Varying an antibody Fv against a Paenibacillus YozE family protein

The starting design was an antibody Fv whose heavy-chain loops lay across helices and an adjoining loop of the target, a YozE family protein from Paenibacillus. All structures and binding outcomes here were computed, and none was measured experimentally.

Target sequence: MNRYSRSLVVDGVEIPWTFKIWLSNFKKAELPIGSLAVDILRDKNFPDNDSFNEIFEYLQSQTNDPDILETFKLVWNFYQAST

Starting design: VH: QVQLQESGPGLVKPSETLSLTCTVSGGPIFNPFANWGWIRQPPGKGLEWIGSIYQRNRTSYNPSLKSRVTISVDTSKNQFSLKMNSMTAADTAVYYCARAELTLIPGGGFHPAQFIQYWGQGTLVTVSS VL: QSALTQPPSVSGAPGQRVAISCTGSSANIEDGEFFHWYQQLPRTAPKLLIYGNSERPSGVPDRFSGSQSGTSASLVITGLQPEDEADYFCQSFDYSVKTLVFGTGTKVTVL

Predicted complex (target, then binder):
């Protein structure tokens, strides 16, 4: 089953468009979305897919901080609305 | 709809510390896309960015003011605050709180020059004996 | 010296065109940087007028337009109206100190 909800076609080649790839564009932003992007890009164990449930379960395994979990939900909703 | 309101004393004595609070309504202060800032404007003069905070503790300050400024956030009260030490007559100004936002680029990413969609009404702070 | 310099004042008769420059120092402002503009009516807070060089928020008339070139920007008001008499500020990002920066401000007078 295709785990990606979006893709991009460049020169006839389909490239997966995932949450992690989209988020990487914000790594230099001086905002909480930028901090999230840096942390996720540095985490070698972070899920490399486009599944809300798998990513959220992973984050819950790494932290109990409701502010971090809420930040992810808000950014995910924006990610979905942006595409 | 997001609204910002400054509160604090209108008069400060020289050498004392200014303490201002901005109350945010219409949305949570804990927002992945928001940079919460302070701006001042001396009477009849231009706008000066003082500094900003995002998340709980990521601050950025105008280098000319950095040694005297602390910006903090209290998420439980949906507020952020400015403290500025060693006030002088030159610090007399209208103080605004603000929310700065990203300019998004189509196809992903952002432009670092954030814009200010939401401004407080401003509060005059006079430094006088 | 400010990173963003504006003329202190410009004036025009009703119906005329005025332009406000915002000149960025190349030491502080990156080539191709985004500029934003604010209108400040007397005794009020500034209000966003133009963002992202040329985008108008809802409710801003199309007689306001912005443009960008190099490290500088321009705001143009066509069909000047008496209610346009205000202070106008550009704003961008200063990469040398990594903070937001405002222009020196321009007072528009309607004759």
């Amino acid at each position: 089953m295709n785990r990606y909800s979006r893709s991009l076609v460049v020169d006839g080649v389909e490239i997966p468009w995932t949450f992690k790839i989209w988020l990487s564009n914000f790594k230099k932003a001086e905002l909480p979305i930028g901090s999230l992007a840096v942390d996720i890009l540095r985490d070698k164990n972070f899920p490399d897919n486009d599944s809300f449930n798998e990513i959220f379960e992973y984050l819950q395994s790494q932290t109990n901080d409701p502010d971090i979990l809420e930040t992810f939900k808000l950014v995910w909703n924006f990610y979905q609305a942006s595409t | 709809q997001v609204q910002l309101q400054e509160s604090g004393p209108g008069l400060v004595k020289p050498s004392e510390t200014l303490s201002l609070t901005c109350t945010v309504s219409g949305g949570p202060i804990f927002n992945p896309f928001a940079n919460w800032g302070w701006i001042r404007q001396p009477p009849g003069k231009g706008l000066e960015w003082i500094g900003s905070i995002y998340q709980r503790n990521r601050t950025s300050y105008n280098p000319s003011l950095k040694s005297r400024v602390t910006i903090s956030v209290d998420t439980s009260k949906n507020q952020f605050s400015l403290k500025m030490n060693s006030m002088t007559a030159a610090d007399t100004a209208v103080y605004y709180c603000a929310r700065a936002e990203l300019t998004l680029i189509p196809g992903g990413g952002f432009h670092p020059a954030q814009f200010i969609q939401y401004w407080g009404q401003g509060t005059l702070v006079t430094v006088s004996s | 010296q400010s990173a963003l310099t504006q003329p202190p004042s410009v004036s025009g008769a009703p119906g005329q065109r005025v332009a406000i420059s915002c000149t960025g120092s190349s030491a502080n402002i990156e080539d191709g940087e985004f500029f934003h503009w604010y209108q400040q009516l007397p005794r009020t807070a500034p209000k966003l007028l133009i963002y992202g060089n040329s985008e108008r928020p809802s409710g801003v008339p199309d007689r306001f337009s912005g443009s960008q070139s190099g490290t500088s920007a321009s705001l143009v008001i066509t069909g000047l109206q008496p209610e346009d008499e205000a202070d106008y500020f550009c704003q961008s990002f200063d990469y040398s100190v990594k903070t937001l920066v405002f222009g020196t401000g321009t007072k528009v007078t309607v004759l």

HC and LC mark the binder's heavy and light chains, each numbered sequentially rather than by an antibody scheme. In CDR-H1, HC Pro32 made a backbone hydrogen bond with target Ile33, while HC Phe33 rested against target Ile33, Val75 and Phe78. In CDR-H2, HC Tyr54 covered target Glu30, Leu31 and Pro32, and HC Arg56 formed a salt bridge with target Asp67. From CDR-H3, HC Leu102 reached target Phe26 and Leu31. Each variant was compared with its parent, the best design up to that point.

The first variant, HC F33L + HC L102Y, was predicted to bind far worse. Both original residues had sat against hydrophobic target side chains, and the variant could not be placed reliably. Shrinking one while making the other larger and more polar may have spoiled the fit, though neither change was tested alone. The starting design remained the parent.

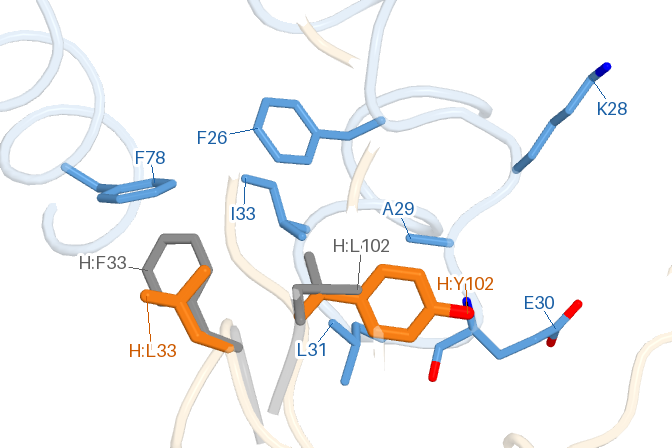
HC F33L + HC L102Y near target Phe26, Leu31, Ile33 and Phe78, with old side chains gray, new ones orange and target residues blue. Only one of the repeated predictions is pictured each time, with dashes for its possible hydrogen bonds; only those that persist from model to model count as bonds in the text.

HC L104H + LC V97L was favored by the calculation and became the parent. HC Leu104 had leaned on target Phe78, whereas histidine found no lasting partner, and LC position 97 had none before or after. Elsewhere, HC Phe110 left target Asn25 and Ala29 and gained target Phe78, while HC Phe30 picked up target Glu70 and Leu74. The benefit may have come from this repacking, but it cannot be assigned to either change.

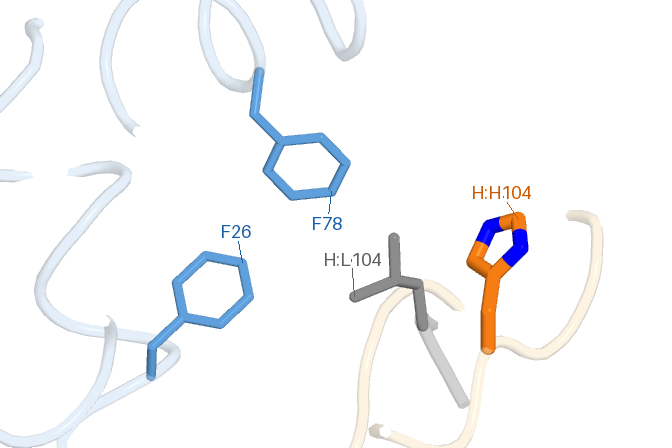
HC L104H beside target Phe26 and Phe78.

With HC F115A, the design was predicted to bind better, and the change was carried forward. Neither side chain at this CDR-H3 position steadily touched the target. HC Pro32 even lost its contact with target Val75, and HC Tyr54 a hydrogen bond to target Glu30, so the contacts did not explain the gain. Removing a bulky ring perhaps let the loop settle differently.

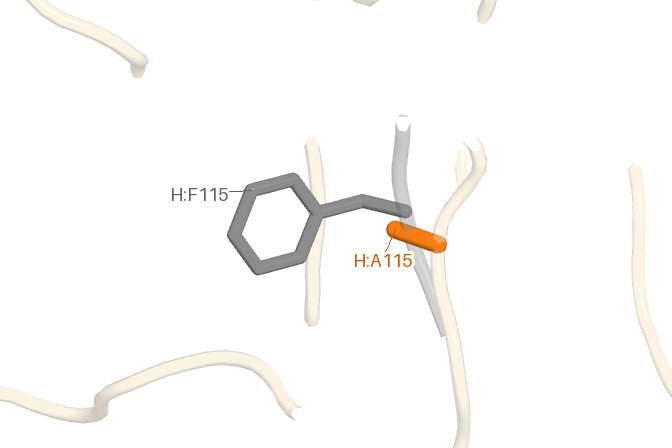
HC F115A, with no target residue near enough to be drawn.

HC Y54H was strongly disfavored and was dropped. Histidine still lay against target Glu30, Leu31 and Pro32, and it hydrogen-bonded to target Ser35 and the backbone of target Glu30. However, HC Arg58 lost its bond to that serine, and HC Leu102 came away from target Phe26. The new polar contacts apparently could not replace the larger tyrosine ring on this partly hydrophobic stretch.

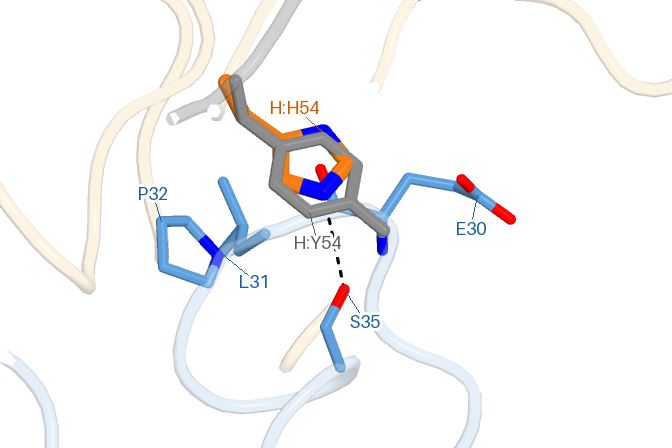
HC Y54H with target Glu30, Leu31, Pro32 and Ser35.

The change HC P112A was predicted to be helpful and joined the parent. Proline had only grazed target Asn25 and Ala29, while alanine settled against target Phe26. Proline restricts the backbone, so replacing it may have allowed CDR-H3 to bring a small methyl group up to the aromatic ring.

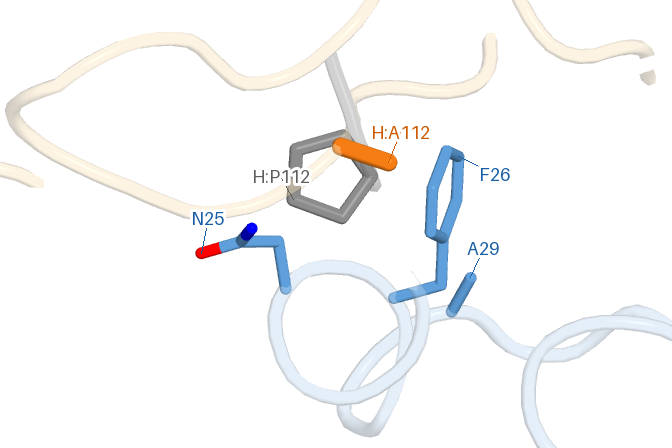
HC P112A with target Asn25, Phe26 and Ala29.

HC Q55G left predicted binding about the same and was not kept. Glutamine had touched target Pro32 and hydrogen-bonded to target Ser35, whereas glycine scarcely reached the proline. Neighboring HC Tyr54 gained a bond to that serine, which may have compensated.

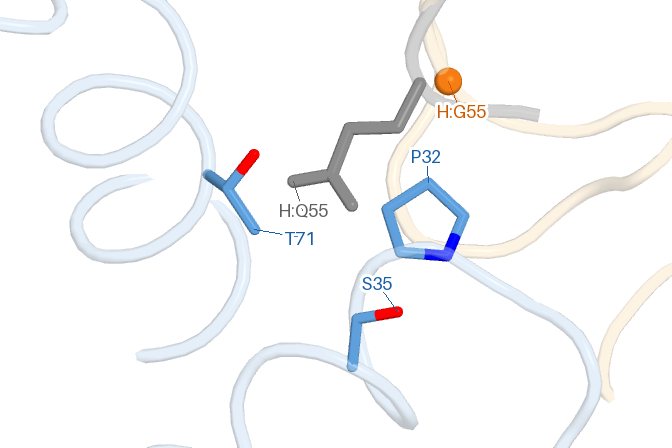
HC Q55G near target Pro32, Ser35 and Thr71.

The variant HC F30Y + LC Y95E was expected to be a weaker binder, so the parent stood. HC Phe30 had rested on target Asp67 and Glu70. Tyrosine gave up the glutamate but added hydrogen bonds to target Thr71 and the backbone of target Asp67. In CDR-L3, LC Tyr95 had lain against target Lys28, which its replacement hardly touched. LC Glu30 also lost its salt bridge to that lysine, although LC Lys98 gained one with target Glu30. Either change could have been responsible, but placing an acid near a lysine had not produced a charge pair between them.

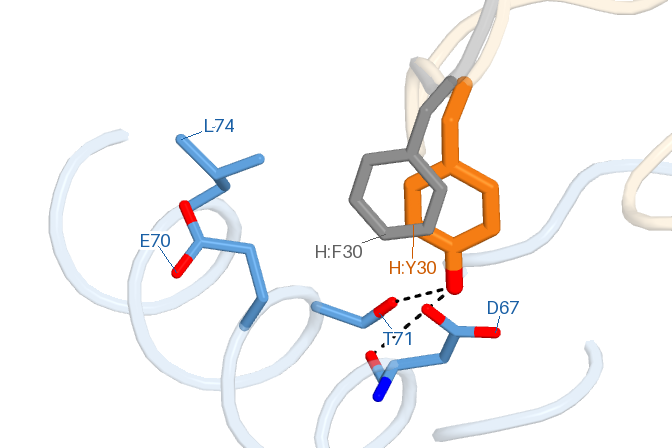
HC F30Y with target Asp67, Glu70, Thr71 and Leu74.

HC N31Y was predicted to be harmful and was set aside. Both residues merely brushed target Pro32. Around them, HC Phe110 replaced HC Ala112 on target Phe26, HC Tyr54 replaced HC Arg58 in bonding to target Ser35, and HC Ser60 gained a bond to target Glu30. These exchanges offered no clear cause, though they suggested an indirect effect of added bulk in CDR-H1.

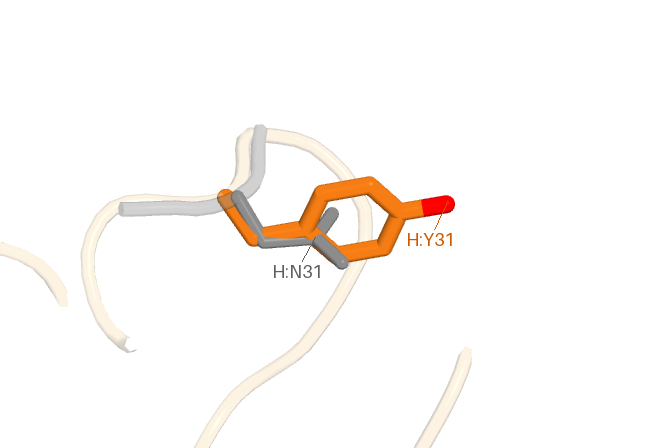
HC N31Y, with no target residue within drawing distance.

For HC N31I + HC R58Q, the prediction was much weaker binding, and neither change was retained. HC Asn31 had made little contact, but HC Arg58 had offered a hydrogen bond to target Ser35 and a salt bridge to target Asp39. No dependable arrangement emerged for the variant. Glutamine lacks the charge for that bridge, and branched isoleucine might have distorted CDR-H1, but this pairing could not separate the possibilities.

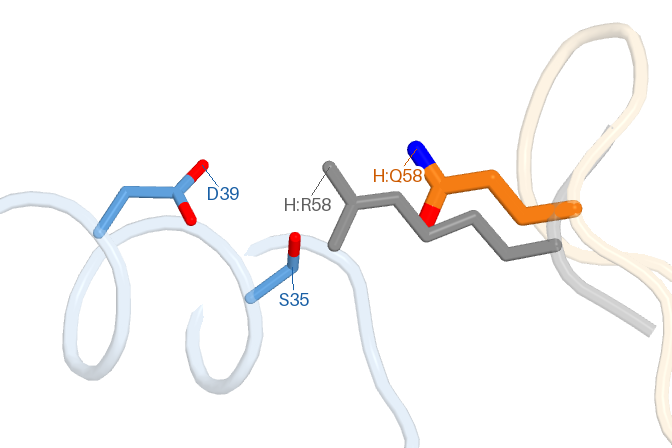
HC R58Q near target Ser35 and Asp39, with the variant laid onto the parent's pose.

HC R58N alone was predicted to be harmless, with no gain to displace the parent. Asparagine kept neither of arginine's interactions, and HC Gln55 also lost its bond to target Ser35. The salt bridge therefore seemed dispensable, perhaps because water competes well for such charges. That cast suspicion on HC N31I in the preceding pair, without proving it responsible.

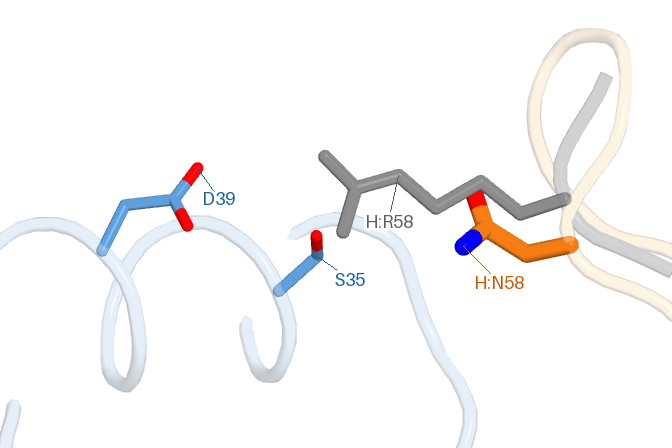
HC R58N beside target Ser35 and Asp39.

The calculation was largely indifferent to LC F93H, which was not adopted. Phenylalanine had pressed against target Glu30, while histidine only skimmed it. A new hydrogen bond from HC Ser60 to the same glutamate may have offset the loss.

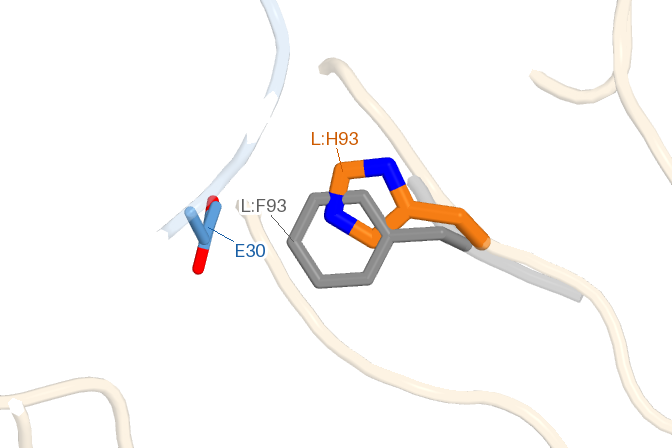
LC F93H next to target Glu30.

HC P32V was predicted to bind far worse and was discarded. Valine preserved the backbone bond to target Ile33 and the contacts with target Thr71 and Leu74, and it added target Pro32 and Val75. Meanwhile, HC Phe33 lost target Val75, and HC Gln55 its bond to target Ser35. Proline's rigid ring probably supported a loop shape that mattered more than the extra contact.

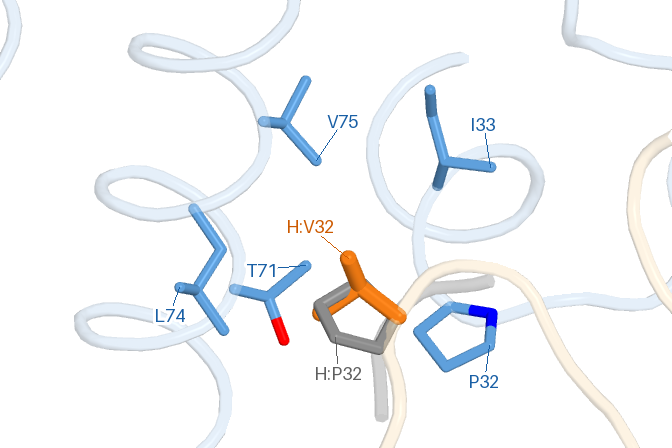
HC P32V among target Pro32, Ile33, Thr71, Leu74 and Val75.

The calculation heavily disfavored HC P32I + LC F93E, leaving the parent in place. There was no trustworthy model in which to follow the former contacts with target Ile33, Thr71, Leu74 and Glu30. Losing proline's constraint could have contributed, as could repulsion between the new glutamate and target Glu30.

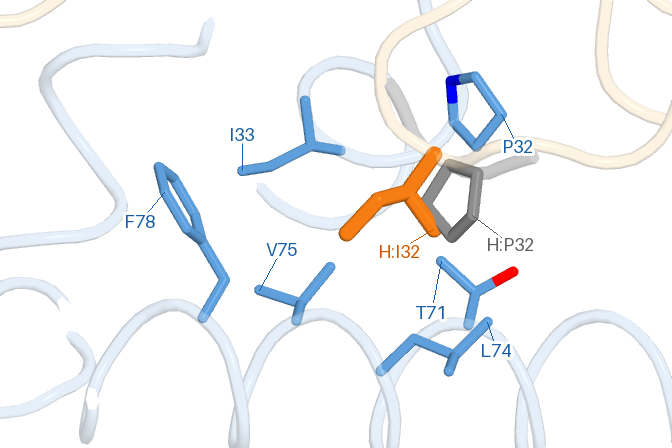
HC P32I with target Pro32, Ile33, Thr71, Leu74, Val75 and Phe78.

HC Y54L + HC L102V was expected to be a much weaker binder and went no further. Leucine touched the same target residues as tyrosine had, while valine kept target Phe26 and Leu31 but fell short of target Phe78. Among other shifts, HC Gln114 left target Leu31, and HC Phe110 replaced HC Ala112 on target Phe26. The smaller side chains plausibly filled this surface less well, although their separate costs were unknown.

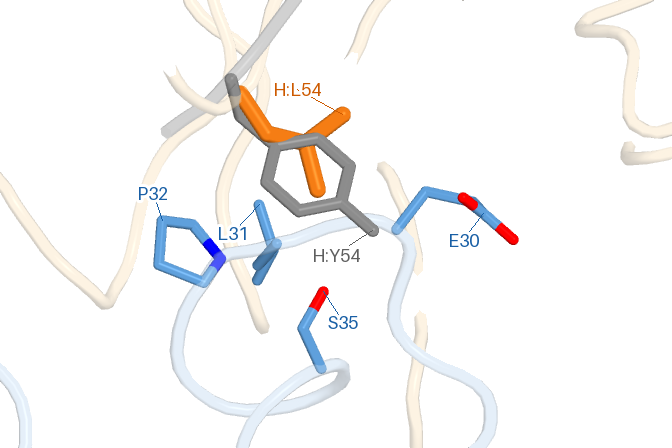
HC Y54L with target Glu30, Leu31, Pro32 and Ser35.

HC R58K made little difference to predicted binding, and the parent was kept. Despite its positive charge, lysine formed no bridge to target Asp39 and barely reached target Ser35, while HC Ser60 gained a bond to target Glu30. As with asparagine, arginine's polar contacts appeared to be optional.

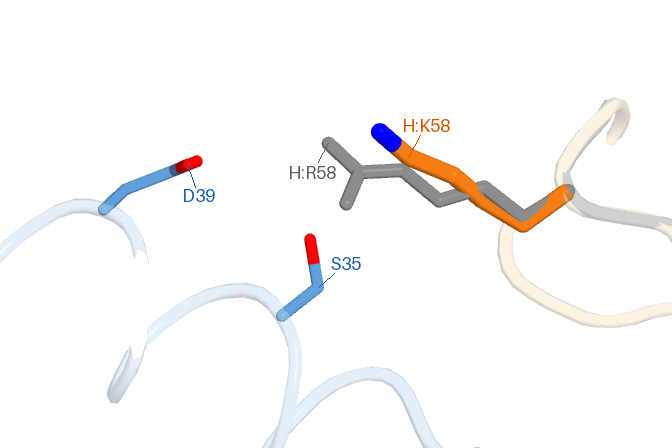
HC R58K near target Ser35 and Asp39.

HC P32W + HC R58H was predicted to be very harmful and was rejected. The proline had nestled against target Thr71 and Leu74, and the arginine had reached target Ser35 and Asp39, but the variant's placement was too uncertain to compare. Since HC position 58 had tolerated other single changes, exchanging compact proline for bulky tryptophan was the likelier cause.

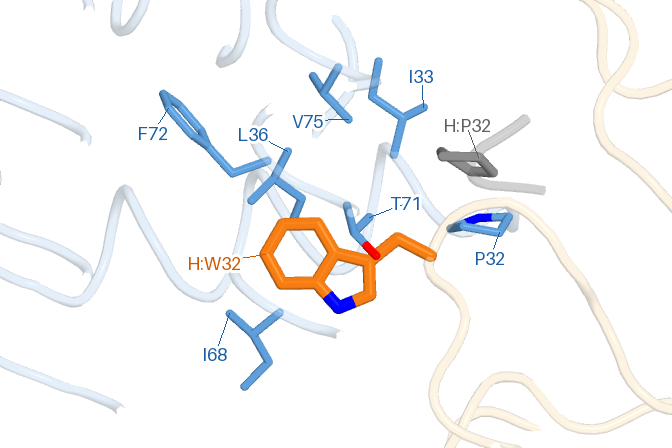
HC P32W among target Ile33, Leu36, Ile68, Thr71, Phe72 and Val75.

The best design overall carried HC L104H + HC P112A + HC F115A + LC V97L. It was predicted to bind far better than the start, and its interface was modelled with confidence.

Final design: VH: QVQLQESGPGLVKPSETLSLTCTVSGGPIFNPFANWGWIRQPPGKGLEWIGSIYQRNRTSYNPSLKSRVTISVDTSKNQFSLKMNSMTAADTAVYYCARAELTHIPGGGFHAAQAIQYWGQGTLVTVSS VL: QSALTQPPSVSGAPGQRVAISCTGSSANIEDGEFFHWYQQLPRTAPKLLIYGNSERPSGVPDRFSGSQSGTSASLVITGLQPEDEADYFCQSFDYSLKTLVFGTGTKVTVL

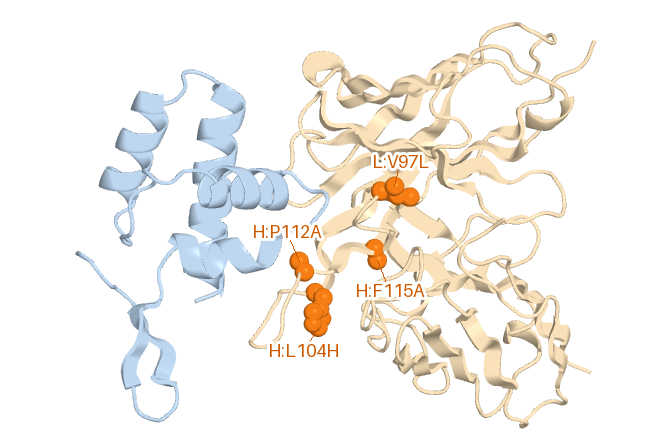
The whole final complex, with the target pale blue, the binder pale orange and side chains that differ from the start as orange spheres.

Taken together, the predictions favored a binder that covered the target's hydrophobic Phe26, Leu31, Ile33, Leu74, Val75 and Phe78. The clearest preferences were rigid proline at HC 32 and a large aromatic tyrosine at HC 54. Hydrophobic HC Phe30, HC Phe33 and HC Leu102 also seemed worth keeping, as did LC Tyr95 against target Lys28, though these were changed only in pairs. In CDR-H3, small alanines were favored at HC 112 and HC 115, whereas HC 55, HC 58 and LC 93 allowed some latitude. The calculations argued against putting bulk at HC 31, replacing HC Pro32, or shrinking the central packing residues, even in exchange for new hydrogen bonds.